The target was a fimbrial protein from Morganellaceae.

Target sequence: MRLTFTGTADSTDITSLYKNNGTATNIAIQLQSGDGATPLGNSKVLTIPTNGQPLVSIPLRTRAFSSLGNGTSGTLSANITATITYL

Starting antibody Fv, with heavy and light chains each numbered sequentially: VH: EVQLQQSGAELVRPGASVKLSCTASGFNIILYPMHWVKQRPEQGLEWIGRIDPYDGETEYDPSFQGKATITADTSSNTAYLELSSLTSEDTAVYYCTRMNPNVENEPQYWGQGTSVTVSS VL: DIQMTQSPASLSASVGETVTITCRASGNIEIYLAWYQQKQGKSPQLLVYNAKYLADGVPSRFSGSGSGTQYSLKINSLQPEDFGSYYCQHHYFYYLPTFGGGTKLEVK

Structure prediction before any mutation:
């Protein structure tokens, strides 16, 4: 099984960070797999074994990061699409 | 341009400890897991472990538990491998690498390797 | 843990020959296997991911195949730059990404 992640990349690290559309400034959002600490930036494809099972569970976590420093308080928002395909 | 620059060769005595460094340029290590790989002379590659520098979480191959300690300093953009209670079996080249093995077609970056020689 | 058994440990061949290196996993890794090349004195480089897909810049004379527990790397028409060491590594999400023992490919 393949999970392709898509969203608006943040210019400070286009391979790992998504742009914040909320009110906080100088802050970007990193999506990662919780079990492997695997960054899931824009266009990344996570490969997941299925073991022939109909249900597969992937823990996800997000974190905020200020690449330039001096991130402000405010809201965080990013839209990230996970597209499922089979090999 | 992404680069991983490793510290220089080490000649150490049995029973000592050594701490190897790997300094990243062209990216911030806080955003990427960093891995260490061992290669003994005339032998293959052994995965040692990884660190998530954001929170310091580590994972090790069981054969390196108690031998290896991986740390990171995000302020210096540097990952570290410490080897304790050195024996002749620890004589090897040690690589740091930025990799995401479970992400399809992910670019990999390897340091140049650090040679550790344990001799009496 | 999943153990990788790679064979042969060493192999001698001439330029222009075709060689095959094999890797066996101790458990089903579906297709999640990578191949690496390491030239003398250099760091390893990724050749193949997901058993059969070539990494960017890898010549088409390299091909990977296999599924489940049995995997192969084939090098057609060896070139002088192909001599060195080769390693498989599984990247099965739930397990530690272990390497095979390696194959040293030498000029005959």
């Amino acid at each position: 099984m393949r999970l392709t992640f898509t969203g608006t990349a943040d210019s400070t690290d286009i391979t790992s960070l998504y742009k914040n559309n909320g009110t906080a400034t100088n802050i970007a959002i990193q999506l990662q797999s919780g079990d492997g600490a695997t960054p899931l930036g824009n266009s990344k494809v996570l490969t997941i074994p299925t073991n022939g099972q109909p249900l597969v569970s992937i823990p996800l976590r997000t974190r905020a990061f200020s690449s330039l420093g001096n991130g402000t308080s405010g809201t965080l928002s990013a839209n990230i699409t996970a597209t499922i395909t089979y090999l | 341009e992404v680069q991983l620059q490793q510290s220089g060769a080490e000649l150490v005595r049995p029973g000592a400890s050594v701490k190897l460094s790997c300094t990243a340029s062209g990216f911030n290590i806080i955003l990427y897991p960093m891995h260490w790989v061992k290669q003994r002379p005339e032998q293959g590659l052994e995965w040692i472990g990884r660190i998530d520098p954001y929170d310091g979480e580590t994972e090790y191959d069981p054969s390196f538990q108690g031998k290896a300690t991986i740390t990171a300093d995000t302020s210096s953009n540097t990952a570290y491998l410490e080897l304790s209670s050195l024996t002749s079996e620890d004589t090897a080249v040690y690589y740091c690498t930025r990799m995401n093995p479970n992400v399809e077609n992910e670019p990999q970056y390897w340091g140049q390797g650090t040679s550790v020689t344990v001799s009496s | 843990d999943i153990q990788m058994t790679q064979s042969p440990a060493s192999l001698s061949a001439s330029v222009g020959e075709t060689v095959t290196i094999t890797c066996r996993a101790s458990g089903n890794i579906e297709i999640y296997l990578a191949w690496y090349q390491q030239k003398q004195g250099k760091s390893p480089q990724l050749l193949v991911y997901n058993a059969k897909y070539l990494a960017d810049g890898v010549p088409s004379r390299f091909s990977g195949s296999g599924s489940g527990t049995q995997y192969s790397l084939k090098i057609n028409s060896l070139q002088p730059e192909d001599f060195g060491s080769y390693y498989c590594q599984h990247h099965y999400f739930y397990y530690l990404p272990t390497f095979g023992g390696g194959t040293k490919l030498e000029v005959k």

All structures and effects described here were computed, and none was measured experimentally.

The first variant changed heavy isoleucine 30 to threonine and light glutamate 30 to aspartate. It was predicted to improve binding and became the parent. In CDR-H1, Thr30 lay against target Phe65 as isoleucine had, and heavy Asn28 joined it there. In CDR-L1, the shorter Asp30 gave up glutamate's packing on target Pro49 and hydrogen bonds to the backbone of Thr50 and Asn51. These contacts do not readily explain the gain.

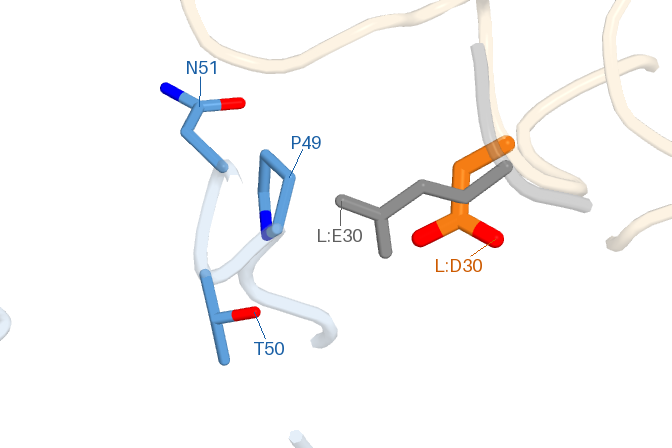
Light glutamate 30 to aspartate near target Pro49, Thr50 and Asn51, with the old side chain gray, the new one orange and target residues blue. These views use one predicted model apiece and draw its polar contacts as dashes; the discussion ignores those that don't recur across predictions.

With heavy tyrosine 32 changed to threonine and light tyrosine 32 to glycine, the modelled interface deteriorated sharply. The heavy tyrosine had hydrogen-bonded to target Asp13 and Thr15 and packed against Asp13 and Ser16, whereas threonine only grazed Pro39. The light tyrosine had covered target Thr47 and Pro49 and bonded to the Ile48 backbone, all of which glycine lost. The small replacements probably could not reach across either gap.

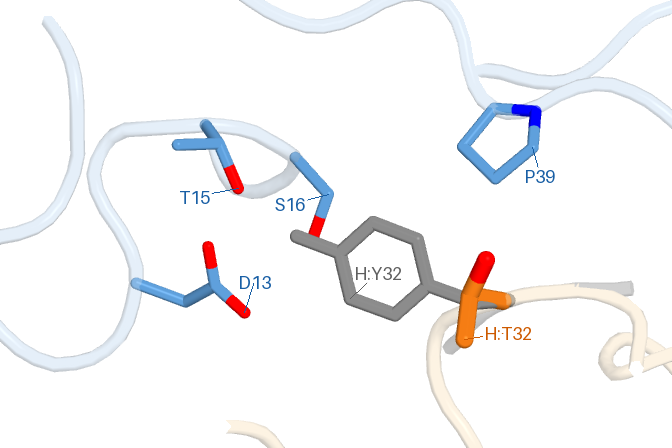
Heavy tyrosine 32 to threonine, with target Asp13, Thr15, Ser16 and Pro39.

A variant combining heavy asparagine 102 to leucine, light histidine 91 to tyrosine and light tyrosine 92 to glycine was more likely to bind, by the model, and became the parent. In CDR-H3, Leu102 made only glancing contact, without asparagine's hydrogen bonds to target Thr47, but heavy Glu104 now bonded to that threonine. In CDR-L3, Gly92 surrendered contacts with target Pro49 and Asn51, and position 91 had no stable contact before or after. Light Asp30 settled against target Pro49, and heavy Tyr54 against Phe65. Such adjustments may have outweighed the losses, though no single mutation could be credited.

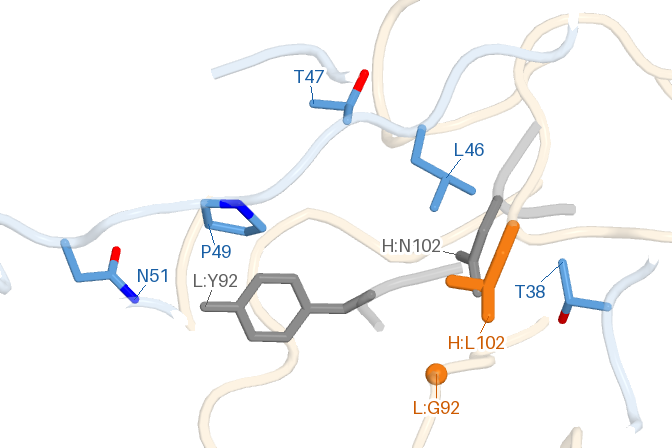
Heavy asparagine 102 to leucine and light tyrosine 92 to glycine, with target Thr38, Leu46, Thr47, Pro49 and Asn51.

Changing heavy tyrosine 32 to histidine, tyrosine 54 to glutamate and leucine 102 to asparagine was predicted to impair binding severely. His32 kept the hydrogen bond to target Asp13 but lost Thr15 and Ser16. In CDR-H2, Tyr54 had rested against target Arg63 and Phe65 while bonding to the Ala64 backbone. Glutamate stayed on Arg63 and formed a salt bridge with Arg61, but lost the other contacts, and heavy Asp52 lost its own bridge to Arg61. The restored Asn102 did not recover its bonds to target Thr47.

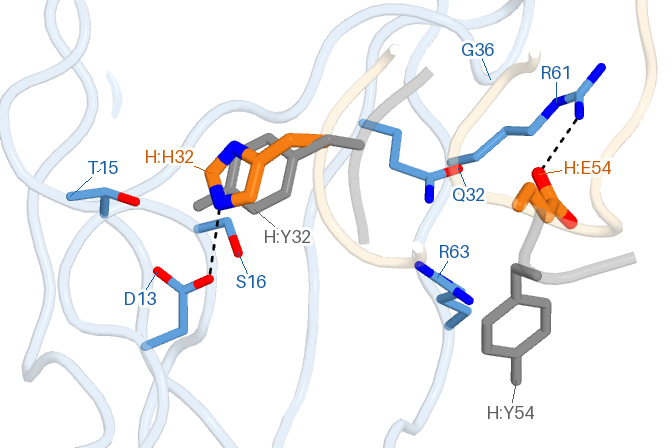
Heavy tyrosine 32 to histidine and tyrosine 54 to glutamate, with target Asp13, Thr15, Ser16, Arg61 and Arg63.

The next variant changed heavy threonine 30 and tyrosine 54 to arginine, light tyrosine 32 to histidine and light phenylalanine 93 to asparagine. The modelled interface deteriorated. Heavy Arg30 sat near target Arg63 and heavy Arg54 near target Arg61, where like charges probably repelled. Light His32 kept the parent's bond to the target Thr47 backbone but no longer covered Pro49. Light Asn93 lost the ring's packing against target Ser33 and Ile48.

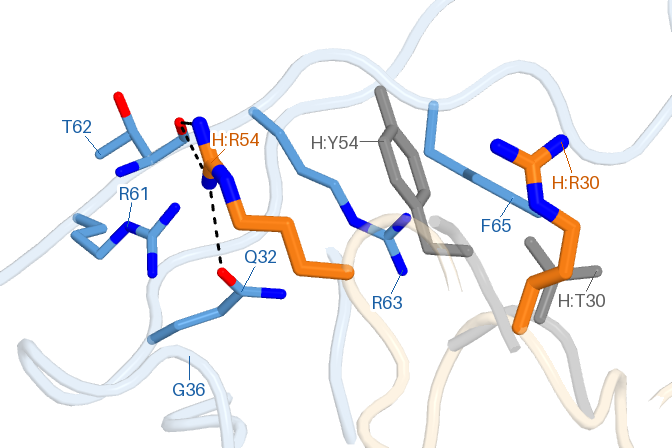
Heavy tyrosine 54 and threonine 30 to arginine, with target Arg61, Arg63 and Phe65 and the old binder overlaid on the new pose.

Heavy tyrosine 32 to serine and tyrosine 54 to glutamine, together with light aspartate 30 to tyrosine and tyrosine 32 to alanine, gave a variant much less likely to bind, by the model. Heavy Ser32 lost the target's Asp13 loop, and light Ala32 lost Thr47 and Pro49. Heavy Gln54 hydrogen-bonded to target Arg63 but left Ala64 and Phe65. Light Tyr30 kept aspartate's contacts with target Pro49 and Asn51 and added packing on Asn51, apparently too little to offset the missing rings.

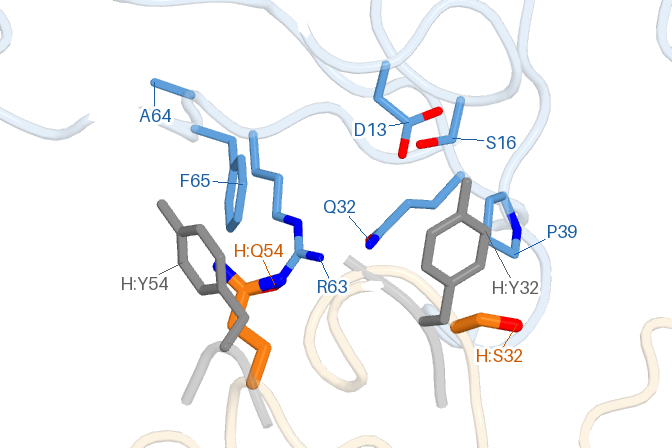
Heavy tyrosine 54 to glutamine and tyrosine 32 to serine, with target Asp13, Ser16, Arg63, Ala64 and Phe65.

Mutating heavy tyrosine 32 to threonine, heavy proline 33 to valine and light phenylalanine 93 to histidine was predicted to impair binding. Heavy Thr32 made no lasting contact. Heavy Val33 retained proline's contact with target Ala37 but not Pro39. Light His93 lost target Ser33 and Ile48, suggesting that a smaller, more polar ring was a poor substitute for phenylalanine.

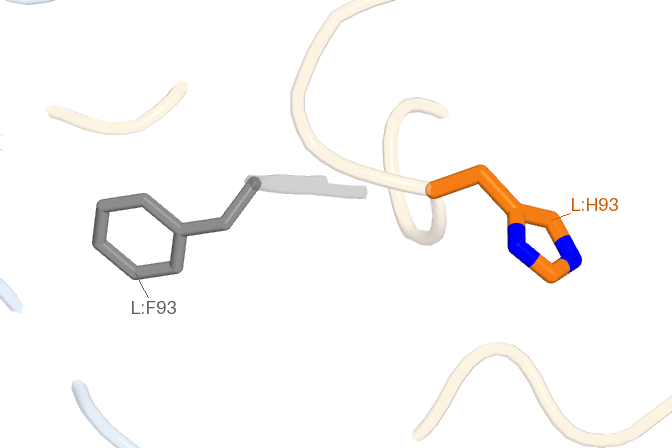
Light phenylalanine 93 to histidine, with the old binder overlaid on the new pose and no target residue near enough to draw.

When heavy threonine 30 went to asparagine, heavy leucine 102 to glycine, light aspartate 30 to tyrosine and light tyrosine 32 to alanine, the modelled interface deteriorated greatly. Heavy Asn30 stayed on target Phe65 and bonded to Arg63 through its backbone, while heavy Gly102, like leucine, hardly engaged the target. Light Tyr30 again lay on target Pro49 and Asn51, and light Ala32 again lost its hold. Heavy Glu104 also lost its bond to target Thr47. Both heavy tyrosines were intact this time, which pointed to the loosened grip around Thr47 as a likely cause.

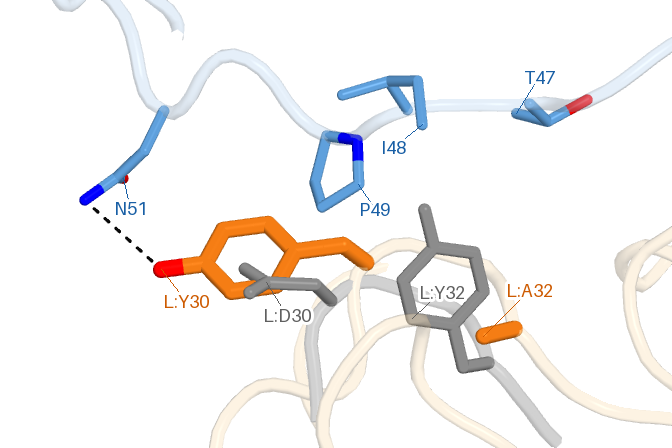
Light aspartate 30 to tyrosine and tyrosine 32 to alanine, with target Thr47, Ile48, Pro49 and Asn51.

A variant with heavy tyrosine 32 changed to isoleucine and tyrosine 54 to asparagine was less likely to bind, by the model. Ile32 packed against target Pro39 instead of the Asp13 loop, and its side chain could make no hydrogen bonds. Asn54 merely brushed target Arg63 and Phe65 and lost the Ala64 bond. Each offered only part of tyrosine's combination of nonpolar surface and a polar tip.

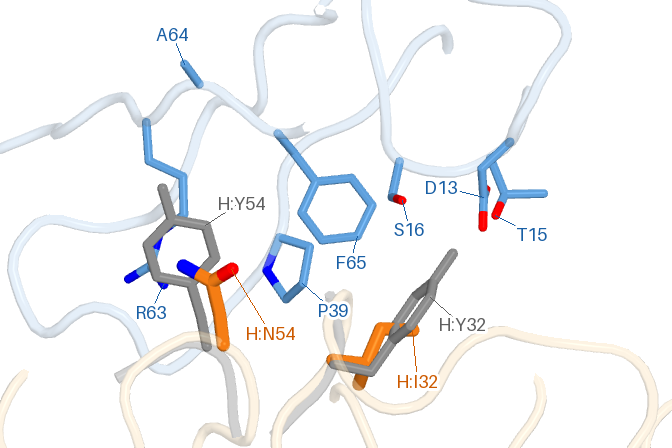
Heavy tyrosine 32 to isoleucine and tyrosine 54 to asparagine, with target Asp13, Thr15, Pro39, Arg63, Ala64 and Phe65.

Heavy leucine 31 to tyrosine, heavy proline 33 to aspartate and light isoleucine 31 to phenylalanine were together predicted to impair binding greatly. Heavy Leu31 had nestled among target Asp13, Leu17, Gln30 and Phe65. Tyrosine lost the packing on Gln30 but reached Thr12 and added hydrogen bonds to Ser16 and Ser67. Light Phe31 lost isoleucine's contact with target Thr47. Heavy Asp33 lost target Pro39 and put a charge against nonpolar Ala37, possibly at a cost in desolvation.

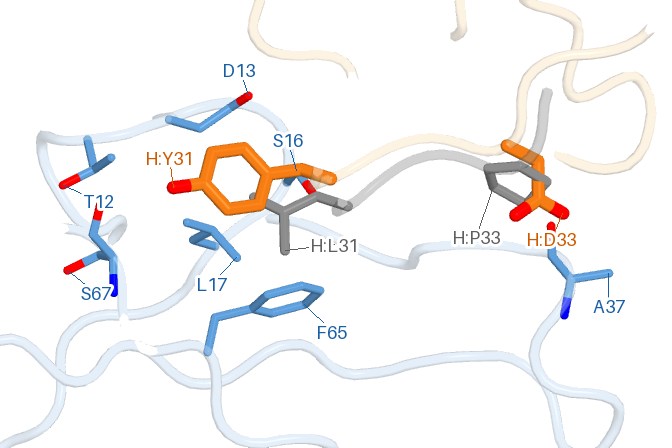
Heavy leucine 31 to tyrosine and proline 33 to aspartate, with target Thr12, Asp13, Leu17, Ala37, Phe65 and Ser67.

Another variant changed heavy tyrosine 32 to asparagine, proline 33 to tyrosine, arginine 50 to isoleucine and valine 103 to tryptophan. By the model, it was far less likely to bind. In the parent, these positions had touched the target's Asp13 loop, Ala37, Pro39 and Lys44. The variant could not be placed reliably on the target, so crowding by the new rings was only a conjecture.

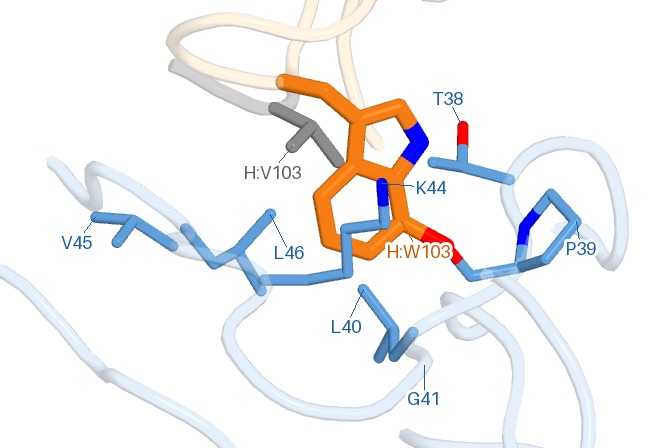
Heavy valine 103 to tryptophan, with target Thr38, Pro39, Leu40, Lys44, Val45 and Leu46.

Changing heavy arginine 50 to leucine, tyrosine 54 to aspartate and leucine 102 to glycine, along with light tyrosine 53 to phenylalanine, made the modelled interface deteriorate severely. The antibody adopted a different pose. Heavy residue 50 moved from target Ala37 to Leu68, and heavy residue 54 left Arg63 and Phe65 to skim Ser11. Heavy Gly102 bonded to target Gln30 through its backbone. Light residue 53 in CDR-L2, previously free, now met target Asp35, Gly36 and Ala37. With the whole interface shifted, these contacts said little about individual mutations.

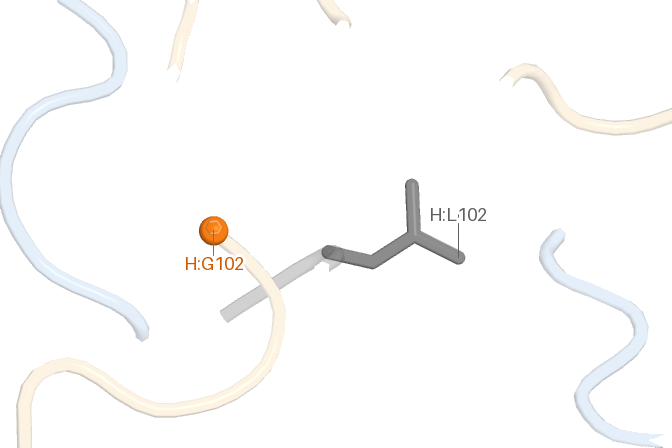
Heavy leucine 102 to glycine, with the old binder overlaid on the new pose and no target residue within drawing range.

Heavy tyrosine 32 to aspartate, aspartate 52 to glutamine and tyrosine 54 to leucine, combined with light isoleucine 31 to valine, were predicted to impair binding strongly. Heavy Asp32 lost the loop around target Asp13, whose charge it shared. Neutral heavy Gln52 forfeited the salt bridges to target Arg61 and Arg63. Heavy Leu54 kept the packing on target Arg63 and Phe65 but not the Ala64 bond, and light Val31 fell short of target Thr47. New salt bridges, from heavy Arg50 to target Asp35 and heavy Asp55 to target Arg63, evidently did not compensate.

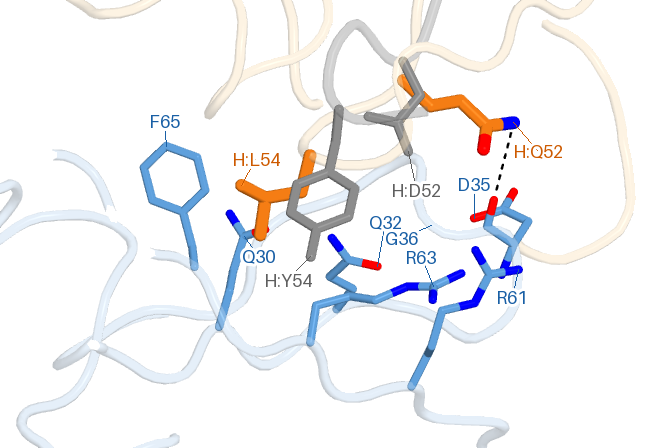
Heavy tyrosine 54 to leucine and aspartate 52 to glutamine, with target Gly36, Arg61, Arg63 and Phe65.

With heavy asparagine 28 changed to tyrosine, proline 33 to asparagine and methionine 34 to isoleucine, plus light tyrosine 95 to serine, the modelled interface improved, and this variant became the parent. Heavy Asn28 had only grazed target Phe65, but tyrosine spread across Thr12, Phe65 and Ser67. Heavy Asn33 kept target Ala37 and hydrogen-bonded to the Gly36 backbone, while heavy Tyr32 took over the packing on Pro39. Heavy 34 and light 95 had no stable target contact in either form. The added ring and hydrogen bond were plausible contributors, though neither was tested alone.

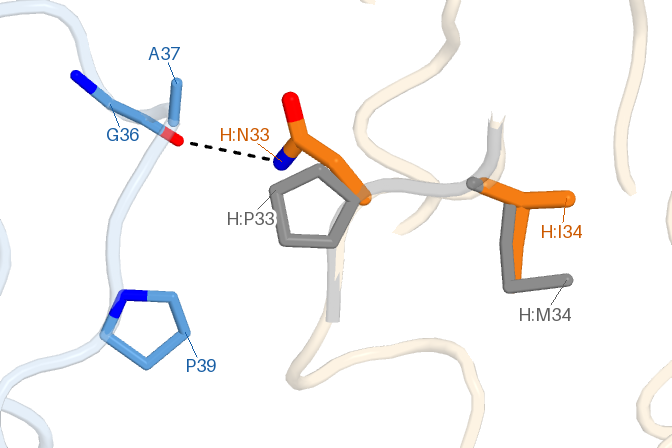
Heavy proline 33 to asparagine and methionine 34 to isoleucine, with target Gly36, Ala37 and Pro39.

Changing heavy leucine 31 to tyrosine and glutamate 57 to aspartate left the antibody less likely to bind, by the model. Tyr31 again gained target Thr12 and lost the packing on Gln30, while heavy Tyr28 lost Thr12, Phe65 and Ser67. Position 57 made no lasting contact with either side chain. The two tyrosines may have competed for the same surface, although this could not explain the earlier Tyr31 variant, which lacked Tyr28.

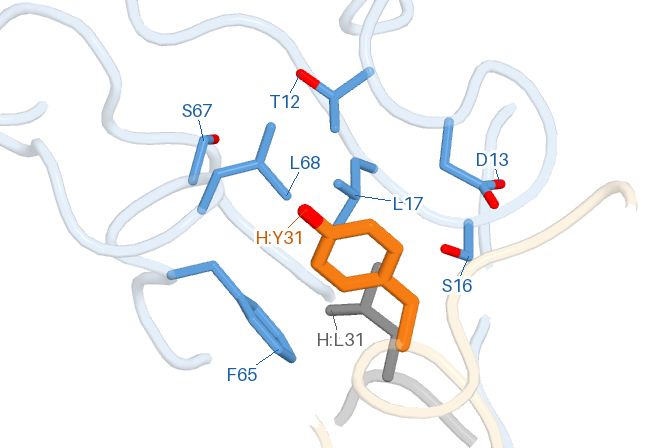
Heavy leucine 31 to tyrosine, with target Thr12, Asp13, Leu17, Phe65 and Ser67.

The best design was therefore the parent that introduced heavy Tyr28. It also carried heavy Thr30, Asn33, Ile34 and Leu102 and light Asp30, Tyr91, Gly92 and Ser95. Its interface was modelled with confidence, and it was predicted to be far more likely to bind than the starting antibody.

Final sequence: VH: EVQLQQSGAELVRPGASVKLSCTASGFYITLYNIHWVKQRPEQGLEWIGRIDPYDGETEYDPSFQGKATITADTSSNTAYLELSSLTSEDTAVYYCTRMNPLVENEPQYWGQGTSVTVSS VL: DIQMTQSPASLSASVGETVTITCRASGNIDIYLAWYQQKQGKSPQLLVYNAKYLADGVPSRFSGSGSGTQYSLKINSLQPEDFGSYYCQHYGFYSLPTFGGGTKLEVK

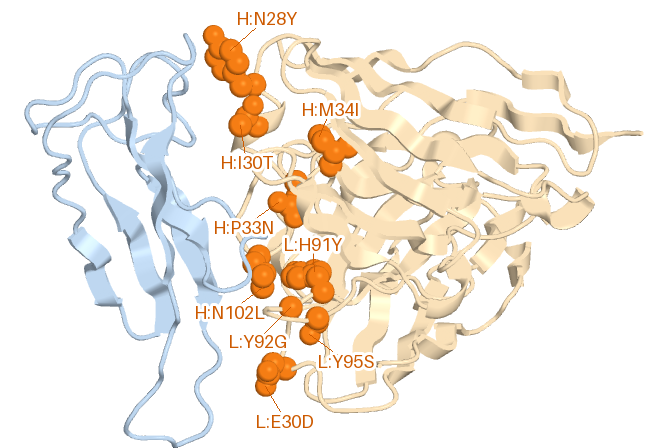
The final complex, with the target pale blue, the binder pale orange and side chains differing from the start as orange spheres.

The predictions favored tyrosines able both to pack and to hydrogen-bond: heavy 32 at the target's Asp13 loop, heavy 54 at Arg63 and Ala64, and light 32 at Thr47 and Pro49. Every variant replacing one fared worse, though always alongside other mutations. Around target Phe65, they favored tyrosine at heavy 28, threonine at heavy 30 and leucine at heavy 31. A neutral asparagine at heavy 33 suited target Gly36 and Ala37, while light Ile31 and Phe93 supplied nonpolar packing around target Thr47 and Ile48.

The favored design also met the target's positive charges with acids: heavy Asp52 at Arg63, heavy Glu104 at Arg2 and heavy Glu106 at Lys44. Heavy Asn100, heavy Val103 and light Tyr94 contributed contacts around target Pro39, Lys44 and Asp35, respectively. The predictions argued against shrinking the anchoring rings, enlarging heavy 31, placing arginines near target Arg61 and Arg63, and trading established packing for a new salt bridge.